# Nanobody replacements against CLUMA_CG019106

The target is CLUMA_CG019106, isoform A, from *Clunio marinus*.

Target sequence: MKSFIFILFVLLHIFNELEAQNCSRGRIPGIINVCRQTGRRNCVGVSSGNTCVNLNGGPFVSGFTSGNFQCTIHSDRGCRGRSERVTRIGSNRFSITPRSFRCPCV

Starting nanobody, numbered sequentially rather than by an antibody scheme: QVQLVESGGGLVQAGGSLRLSCAASGYTSSIFLMGWFRQAPGKEREGVAAMDSINGFTLYADSVKGRFTISRDKGKNTVYLQMDSLKPEDTATYYCAAIYLGPDGKNKRQWGQGTQVTVSS

The predicted pose of the binder on its target:
Amino acid sequence: MKSFIFILFVLLHIFNELEAQNCSRGRIPGIINVCRQTGRRNCVGVSSGNTCVNLNGGPFVSGFTSGNFQCTIHSDRGCRGRSERVTRIGSNRFSITPRSFRCPCV
Amino acid sequence: QVQLVESGGGLVQAGGSLRLSCAASGYTSSIFLMGWFRQAPGKEREGVAAMDSINGFTLYADSVKGRFTISRDKGKNTVYLQMDSLKPEDTATYYCAAIYLGPDGKNKRQWGQGTQVTVSS
Repeated sequence: MKSFIFILFVLLHIFNELEAQNCSRGRIPGIINVCRQTGRRNCVGVSSGNTCVNLNGGPFVSGFTSGNFQCTIHSDRGCRGRSERVTRIGSNRFSITPRSFRCPCV
Repeated sequence: QVQLVESGGGLVQAGGSLRLSCAASGYTSSIFLMGWFRQAPGKEREGVAAMDSINGFTLYADSVKGRFTISRDKGKNTVYLQMDSLKPEDTATYYCAAIYLGPDGKNKRQWGQGTQVTVSS
């Protein structure tokens, strides 16, 4: 029972990521810029469309969104653990080391 | 107000190429994202490609990856869509869009008038 539910949950997340990469009704996956240096320096852009995306290539220590919307970063993969909101103003130093994130469609 | 002027559409045979351009003008105090959408008759409008204004990060629909390239001319607030290896399935009206921060602090979206792309077999 538990293993079957977990497998179905993983499959649903995979499908949601594919659909979210192509947000409907003229919308685009929101972009967060995650940076390897404090003060929002040495950044790369990554995107999510209302789905959880795991971060690779860290550690990332600062960041900001590419517009007037809010993303959430998470200390664990799969958008688990502690969380922190990231806006266009951004953060010069995150309070967590992000392992995953979620952004809205914009 | 932001104004978008599109150009470059037309008729092309399968396997051919087209380049679309979209120039933004007017009040543009904080455009943060520009991109291309398309709509075929009887279908929903879908995202094709987008570029953020800060780092130039690009996004593509899976159906166009490896064939389409979005680029920009930062000095003119112009984005381009290079479309290569065109297929009949790419036939649609292509719309430029800009997302910007309005004076009221809310996100605003401006659309161009659209340019027709027709790919014959």

All structures and binding changes here are computational predictions, not experimental observations.

## Step 1: Arg109Lys

With the starting nanobody as the baseline, what happens when Arg109 in CDR3 becomes lysine?

Result: The variant is predicted to bind far worse. Arg109 hydrogen-bonds to the backbone of target Gly26 and Val106, despite lying near the like-charged target Arg27. The variant has no reliable pose, but since lysine keeps the charge, arginine's reach and multiple hydrogen-bond donors probably matter.

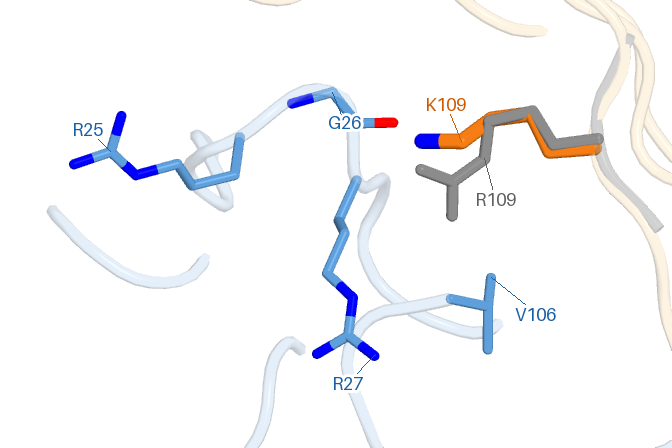
Arg109Lys overlaid on the earlier pose, with the old side chain gray, the new one orange and target Arg25, Gly26, Arg27 and Val106 blue. In every panel, a dashed line is a polar contact in that particular model; a bond that most other predictions lack is treated as absent in the text.

## Step 2: Leu33Arg

How does arginine fare in place of the binder's Leu33, in CDR1?

Result: Predicted binding is reduced. Leu33 rests against target Ile28, pairing two hydrophobic side chains. Where the arginine would sit is uncertain, though its charge is likely a poor match for that surface.

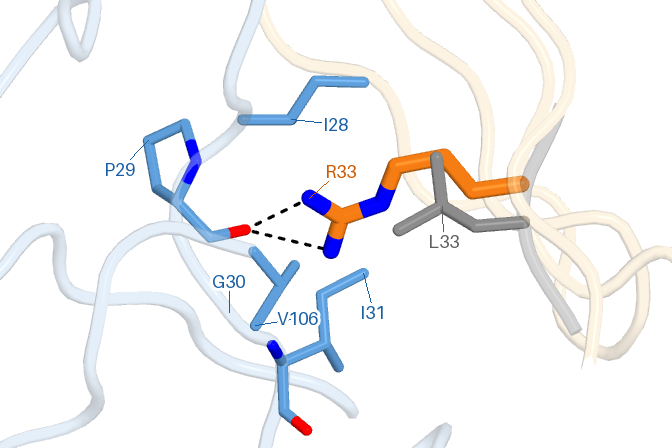
Leu33Arg with target Ile28, Pro29, Gly30, Ile31 and Val106.

## Step 3: Asn55Val

What follows from exchanging Asn55 in CDR2 for valine?

Result: The calculation disfavors this replacement. Asn55 makes a hydrogen bond to target Asn33, which valine's side chain cannot form. That is a plausible cause, although the variant cannot be placed with confidence.

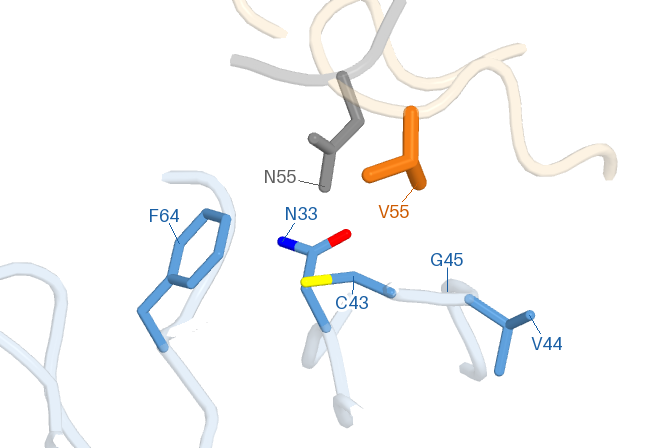
Asn55Val with target Asn33, Cys43, Val44, Gly45 and Phe64.

## Step 4: Leu33Thr and Asn55Glu

What if the same two binder positions take threonine and glutamate?

Result: The pair is predicted to bind worse. Threonine offers target Ile28 less hydrophobic surface, while glutamate brings extra length and a charge to the site facing target Asn33. Either could be responsible, and there is no dependable structure to consult.

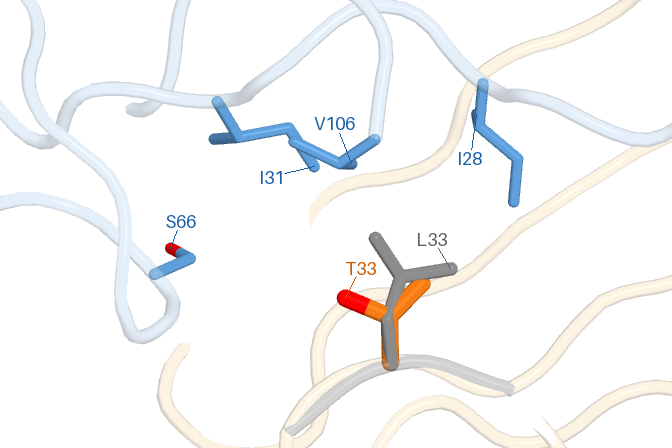
Leu33Thr overlaid on the earlier pose, with target Ile28, Ile31, Ser66 and Val106.

## Step 5: Leu59Lys

What is the effect of lysine at Leu59 in CDR2?

Result: Predicted binding is greatly reduced. Leu59 lies against target Pro29, Ile31 and Ser47. The new contacts are unresolved, but this largely nonpolar patch probably offers little compensation for burying a charge.

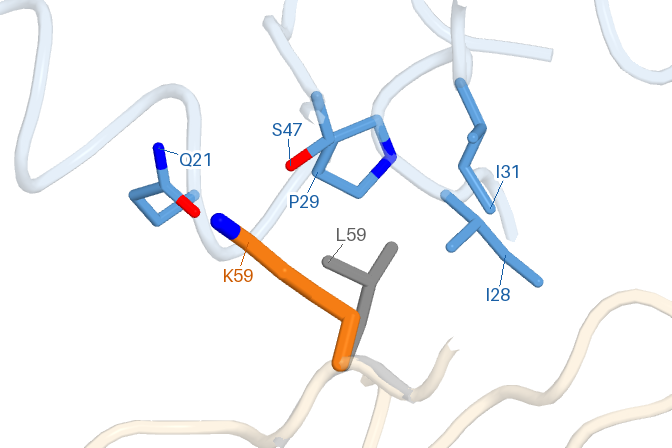
Leu59Lys overlaid on the earlier pose, with target residues including Pro29, Ile31 and Ser47.

## Step 6: Ile99Phe and Leu101Ile

How does the design respond when CDR3 takes phenylalanine at 99 and isoleucine at 101?

Result: It is predicted to bind far better and becomes the baseline. Ile99 touches target Val106, whereas Phe99 meets target Ile28. Leu101 contacts target Asn68, and Ile101 adds target Gly67 and Arg88.

Elsewhere, binder Arg109 gains a hydrogen bond to the backbone of target Arg25. Binder Phe37 loses contact with target Arg27 and Ile28, and binder Asp52 stops packing against target Ser66 while keeping its hydrogen bond. The aromatic ring and the differently branched isoleucine may fit the surface more closely, but neither can be credited alone.

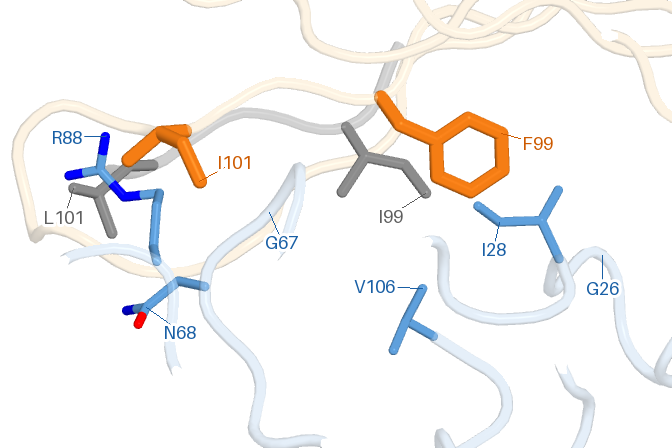
Ile99Phe and Leu101Ile with target Gly26, Ile28, Gly67, Asn68, Arg88 and Val106.

## Step 7: Asp52Ala

What does alanine do in place of Asp52 in CDR2?

Result: This variant is predicted to bind worse. Asp52 hydrogen-bonds to target Ser66 and packs against target Ile31, while alanine only grazes Ile31. Binder Ile54 also loses its contact with Ser66. A new salt bridge between binder Lys65 and target Glu17 apparently does not make up for these losses.

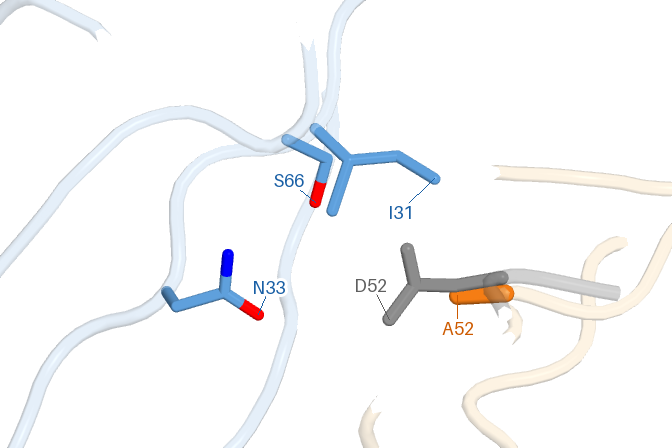
Asp52Ala with target Ile31, Asn33 and Ser66.

## Step 8: Phe57Leu

How does leucine compare with Phe57 in CDR2?

Result: Predicted binding is improved, and Leu57 joins Phe99 and Ile101 in the baseline. Both side chains contact target Ile31, Gly45 and Val46, so the partners alone do not explain the gain. Binder Phe37 regains its contact with target Ile28, suggesting that the smaller hydrophobic residue lets the nanobody settle more comfortably.

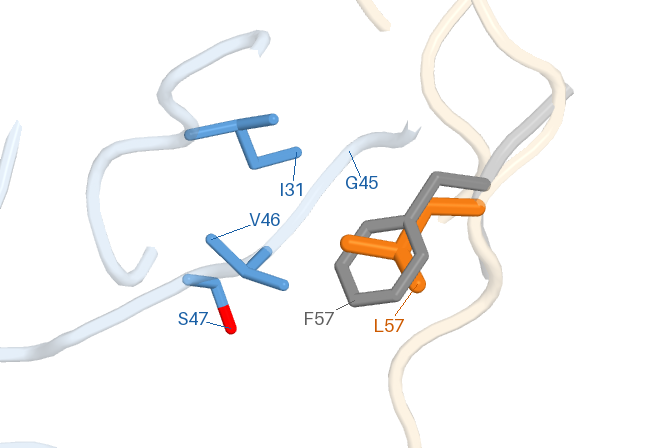
Phe57Leu with target Ile31, Gly45, Val46 and Ser47.

## Step 9: Phe32Ser and Lys106Arg

What happens with serine at Phe32 in CDR1 and arginine at Lys106 in CDR3?

Result: The calculation strongly disfavors the combination. Phe32 covers target Ser66 and Gly67, whereas Lys106 only brushes target Asn68. Losing the ring therefore seems the likelier cause, but the replacements are not separated and the variant's pose is uncertain.

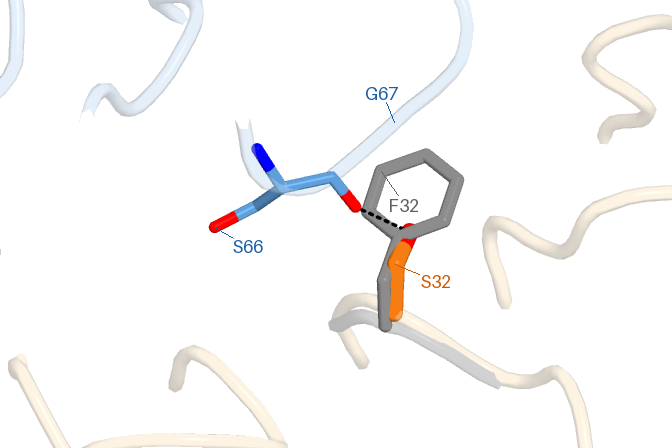
Phe32Ser with target Ser66 and Gly67.

## Step 10: Phe99Pro

How does proline fare at binder position 99?

Result: Predicted binding is sharply reduced. Phe99 leans on target Ile28, but proline keeps no consistent contact. Binder Ile101, Asn107 and Arg109 also lose packing against target Gly67, Asn68 and Gly26, respectively, although Arg109 gains contact with target Arg27 and a hydrogen bond to the backbone of target Val106. Such widespread shifts suggest that proline's constrained backbone reshapes CDR3.

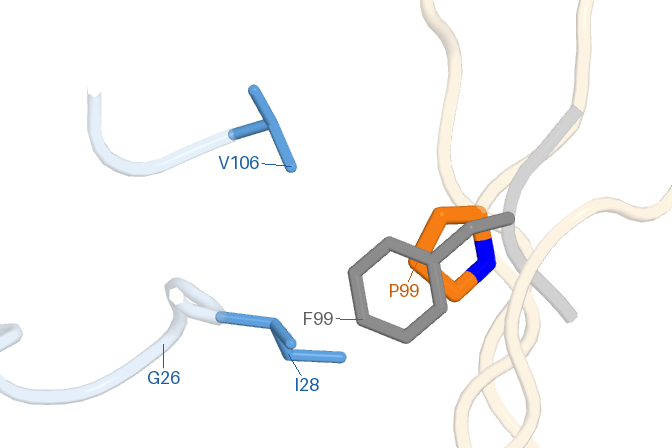
Phe99Pro with target Gly26, Ile28 and Val106.

## Step 11: Ile101Phe and Lys106Pro

What comes of placing phenylalanine at 101 and proline at 106 in CDR3?

Result: The design is predicted to bind much worse. Phe101 keeps the contacts with target Asn68 and Arg88 but loses Gly67. Pro106, like the lysine, hardly meets Asn68. The ring may fit poorly or the proline may strain the loop, and this step cannot distinguish the two.

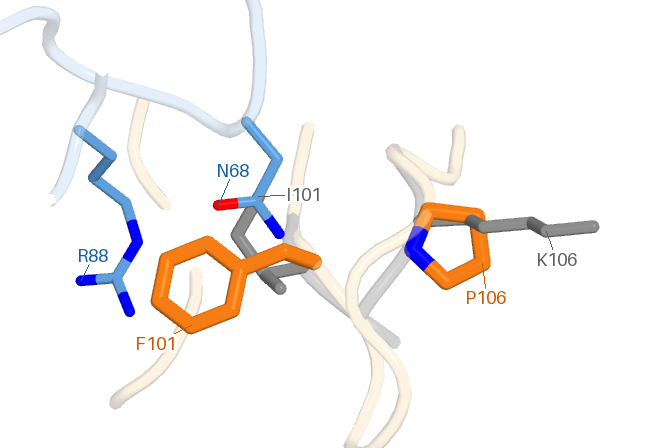
Ile101Phe and Lys106Pro, with the earlier binder overlaid on the new pose, beside target Asn68 and Arg88.

## Step 12: Ile101Trp

What if binder Ile101 alone changes, to tryptophan?

Result: Tryptophan is heavily disfavored by the calculation. Ile101 fits against target Gly67, Asn68 and Arg88, and no trustworthy pose emerges for the variant. Together with step 11, this suggests that the site suits a compact side chain better than an aromatic one.

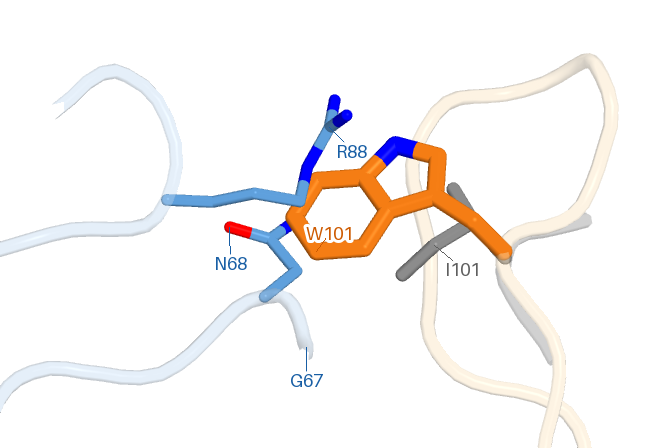
Ile101Trp overlaid on the earlier pose, with target Gly67, Asn68 and Arg88.

## Step 13: Asp52Gly and Arg109Lys

How do glycine at binder position 52 and lysine at 109 perform together?

Result: Predicted binding is greatly reduced. Gly52 lacks the hydrogen bond to target Ser66 and scarcely reaches target Ile31. Lys109 still bonds to the backbone of target Gly26, but loses the packing there and the bond to the backbone of target Arg25. Given steps 1 and 7, both replacements probably contribute.

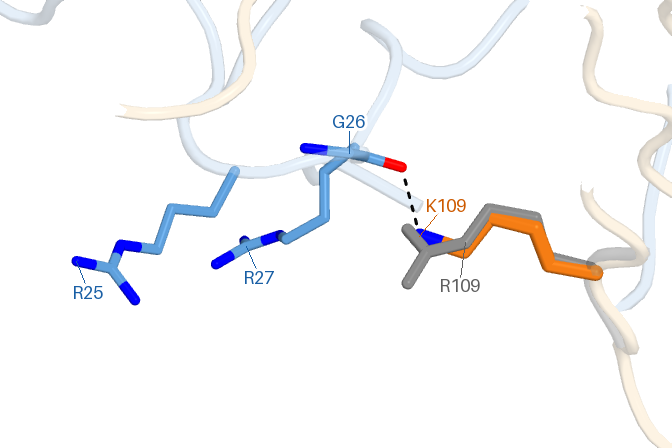
Arg109Lys with target Arg25, Gly26 and Arg27.

## Step 14: Leu57Gln and Phe99Leu

What is the effect of glutamine at binder position 57 with leucine at 99?

Result: The pair is predicted to bind far worse. Gln57 retains target Gly45 but loses the hydrophobic Ile31 and Val46. Leu99 touches target Val106 instead of Ile28, much like the original isoleucine, and binder Leu59 loses target Pro29. Poorer hydrophobic packing is a likely cause, though each replacement's share is unknown.

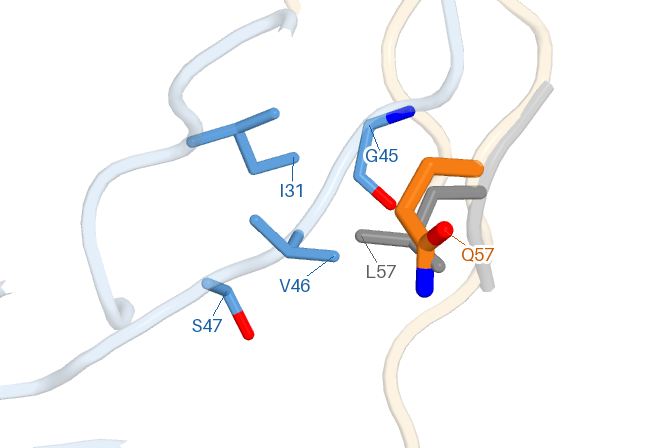
Leu57Gln with target Ile31, Gly45, Val46 and Ser47.

## Step 15: Leu59Asn

How does asparagine compare with the binder's Leu59?

Result: The calculation strongly disfavors it. In this baseline, Leu59 contacts target Pro29 and Ser47. The variant's placement is unclear, but asparagine is neutral and near leucine in size, so this step and step 5 both point to a need for hydrophobicity.

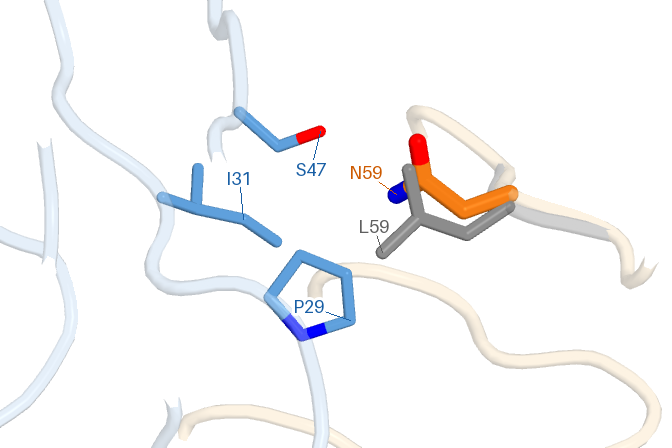
Leu59Asn overlaid on the earlier pose, with target Pro29, Ile31 and Ser47.

## Step 16: Lys106Val

What happens when the binder's Lys106 becomes valine?

Result: Predicted binding is essentially unchanged, and the baseline keeps lysine. Lys106 only skims target Asn68, and valine makes no lasting contact, so this side chain appears to contribute little.

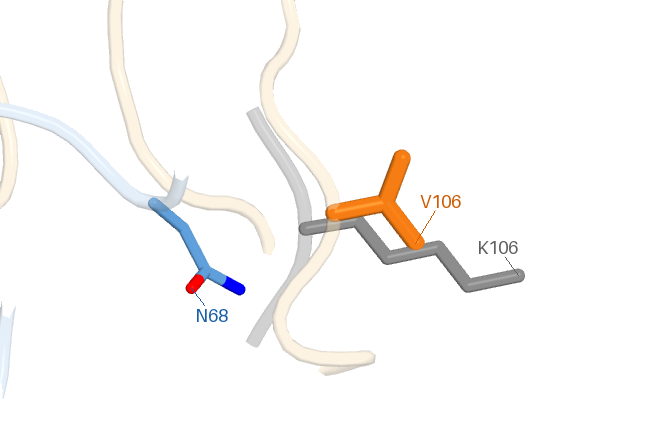
Lys106Val with target Asn68.

## The final design

The best design comes from step 8 and carries Phe57Leu, Ile99Phe and Leu101Ile. It is predicted to bind far better than the starting nanobody, and its interface is modelled with confidence.

Final sequence: QVQLVESGGGLVQAGGSLRLSCAASGYTSSIFLMGWFRQAPGKEREGVAAMDSINGLTLYADSVKGRFTISRDKGKNTVYLQMDSLKPEDTATYYCAAFYIGPDGKNKRQWGQGTQVTVSS

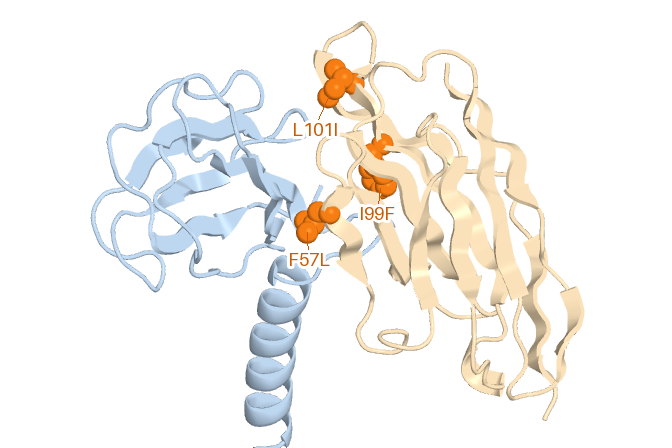
The final complex, with the target pale blue, the binder pale orange and the side chains that differ from the start as orange spheres.

## What this target wants from a binder

The predictions favor hydrophobic side chains of suitable size. Binder Leu57 and Leu59 cover the target's strand residues Pro29, Ile31 and Gly45 to Ser47, while binder Leu33 and Phe99 meet target Ile28. Compact Ile101 fits against target Gly67, Asn68 and Arg88, although its gain is shown only together with Phe99.

They also favor keeping the hydrogen bonds from binder Arg109 to the backbone of target Arg25 and Gly26, from Asp52 to target Ser66, and from Asn55 to target Asn33. The binder's Phe32 ring is probably worth keeping too. Binder Phe37, Glu44, Ile54, Gly105, Asn107 and Trp111 make contacts, but their importance is untested.

The calculation disfavors charged or polar residues at binder position 59, arginine at 33, valine at 55, very small residues at 52, proline at 99, bulky rings at 101 and lysine at 109. Glutamine at 57 is suspect, though tested only in a pair. Position 106 tolerates valine, with no predicted gain.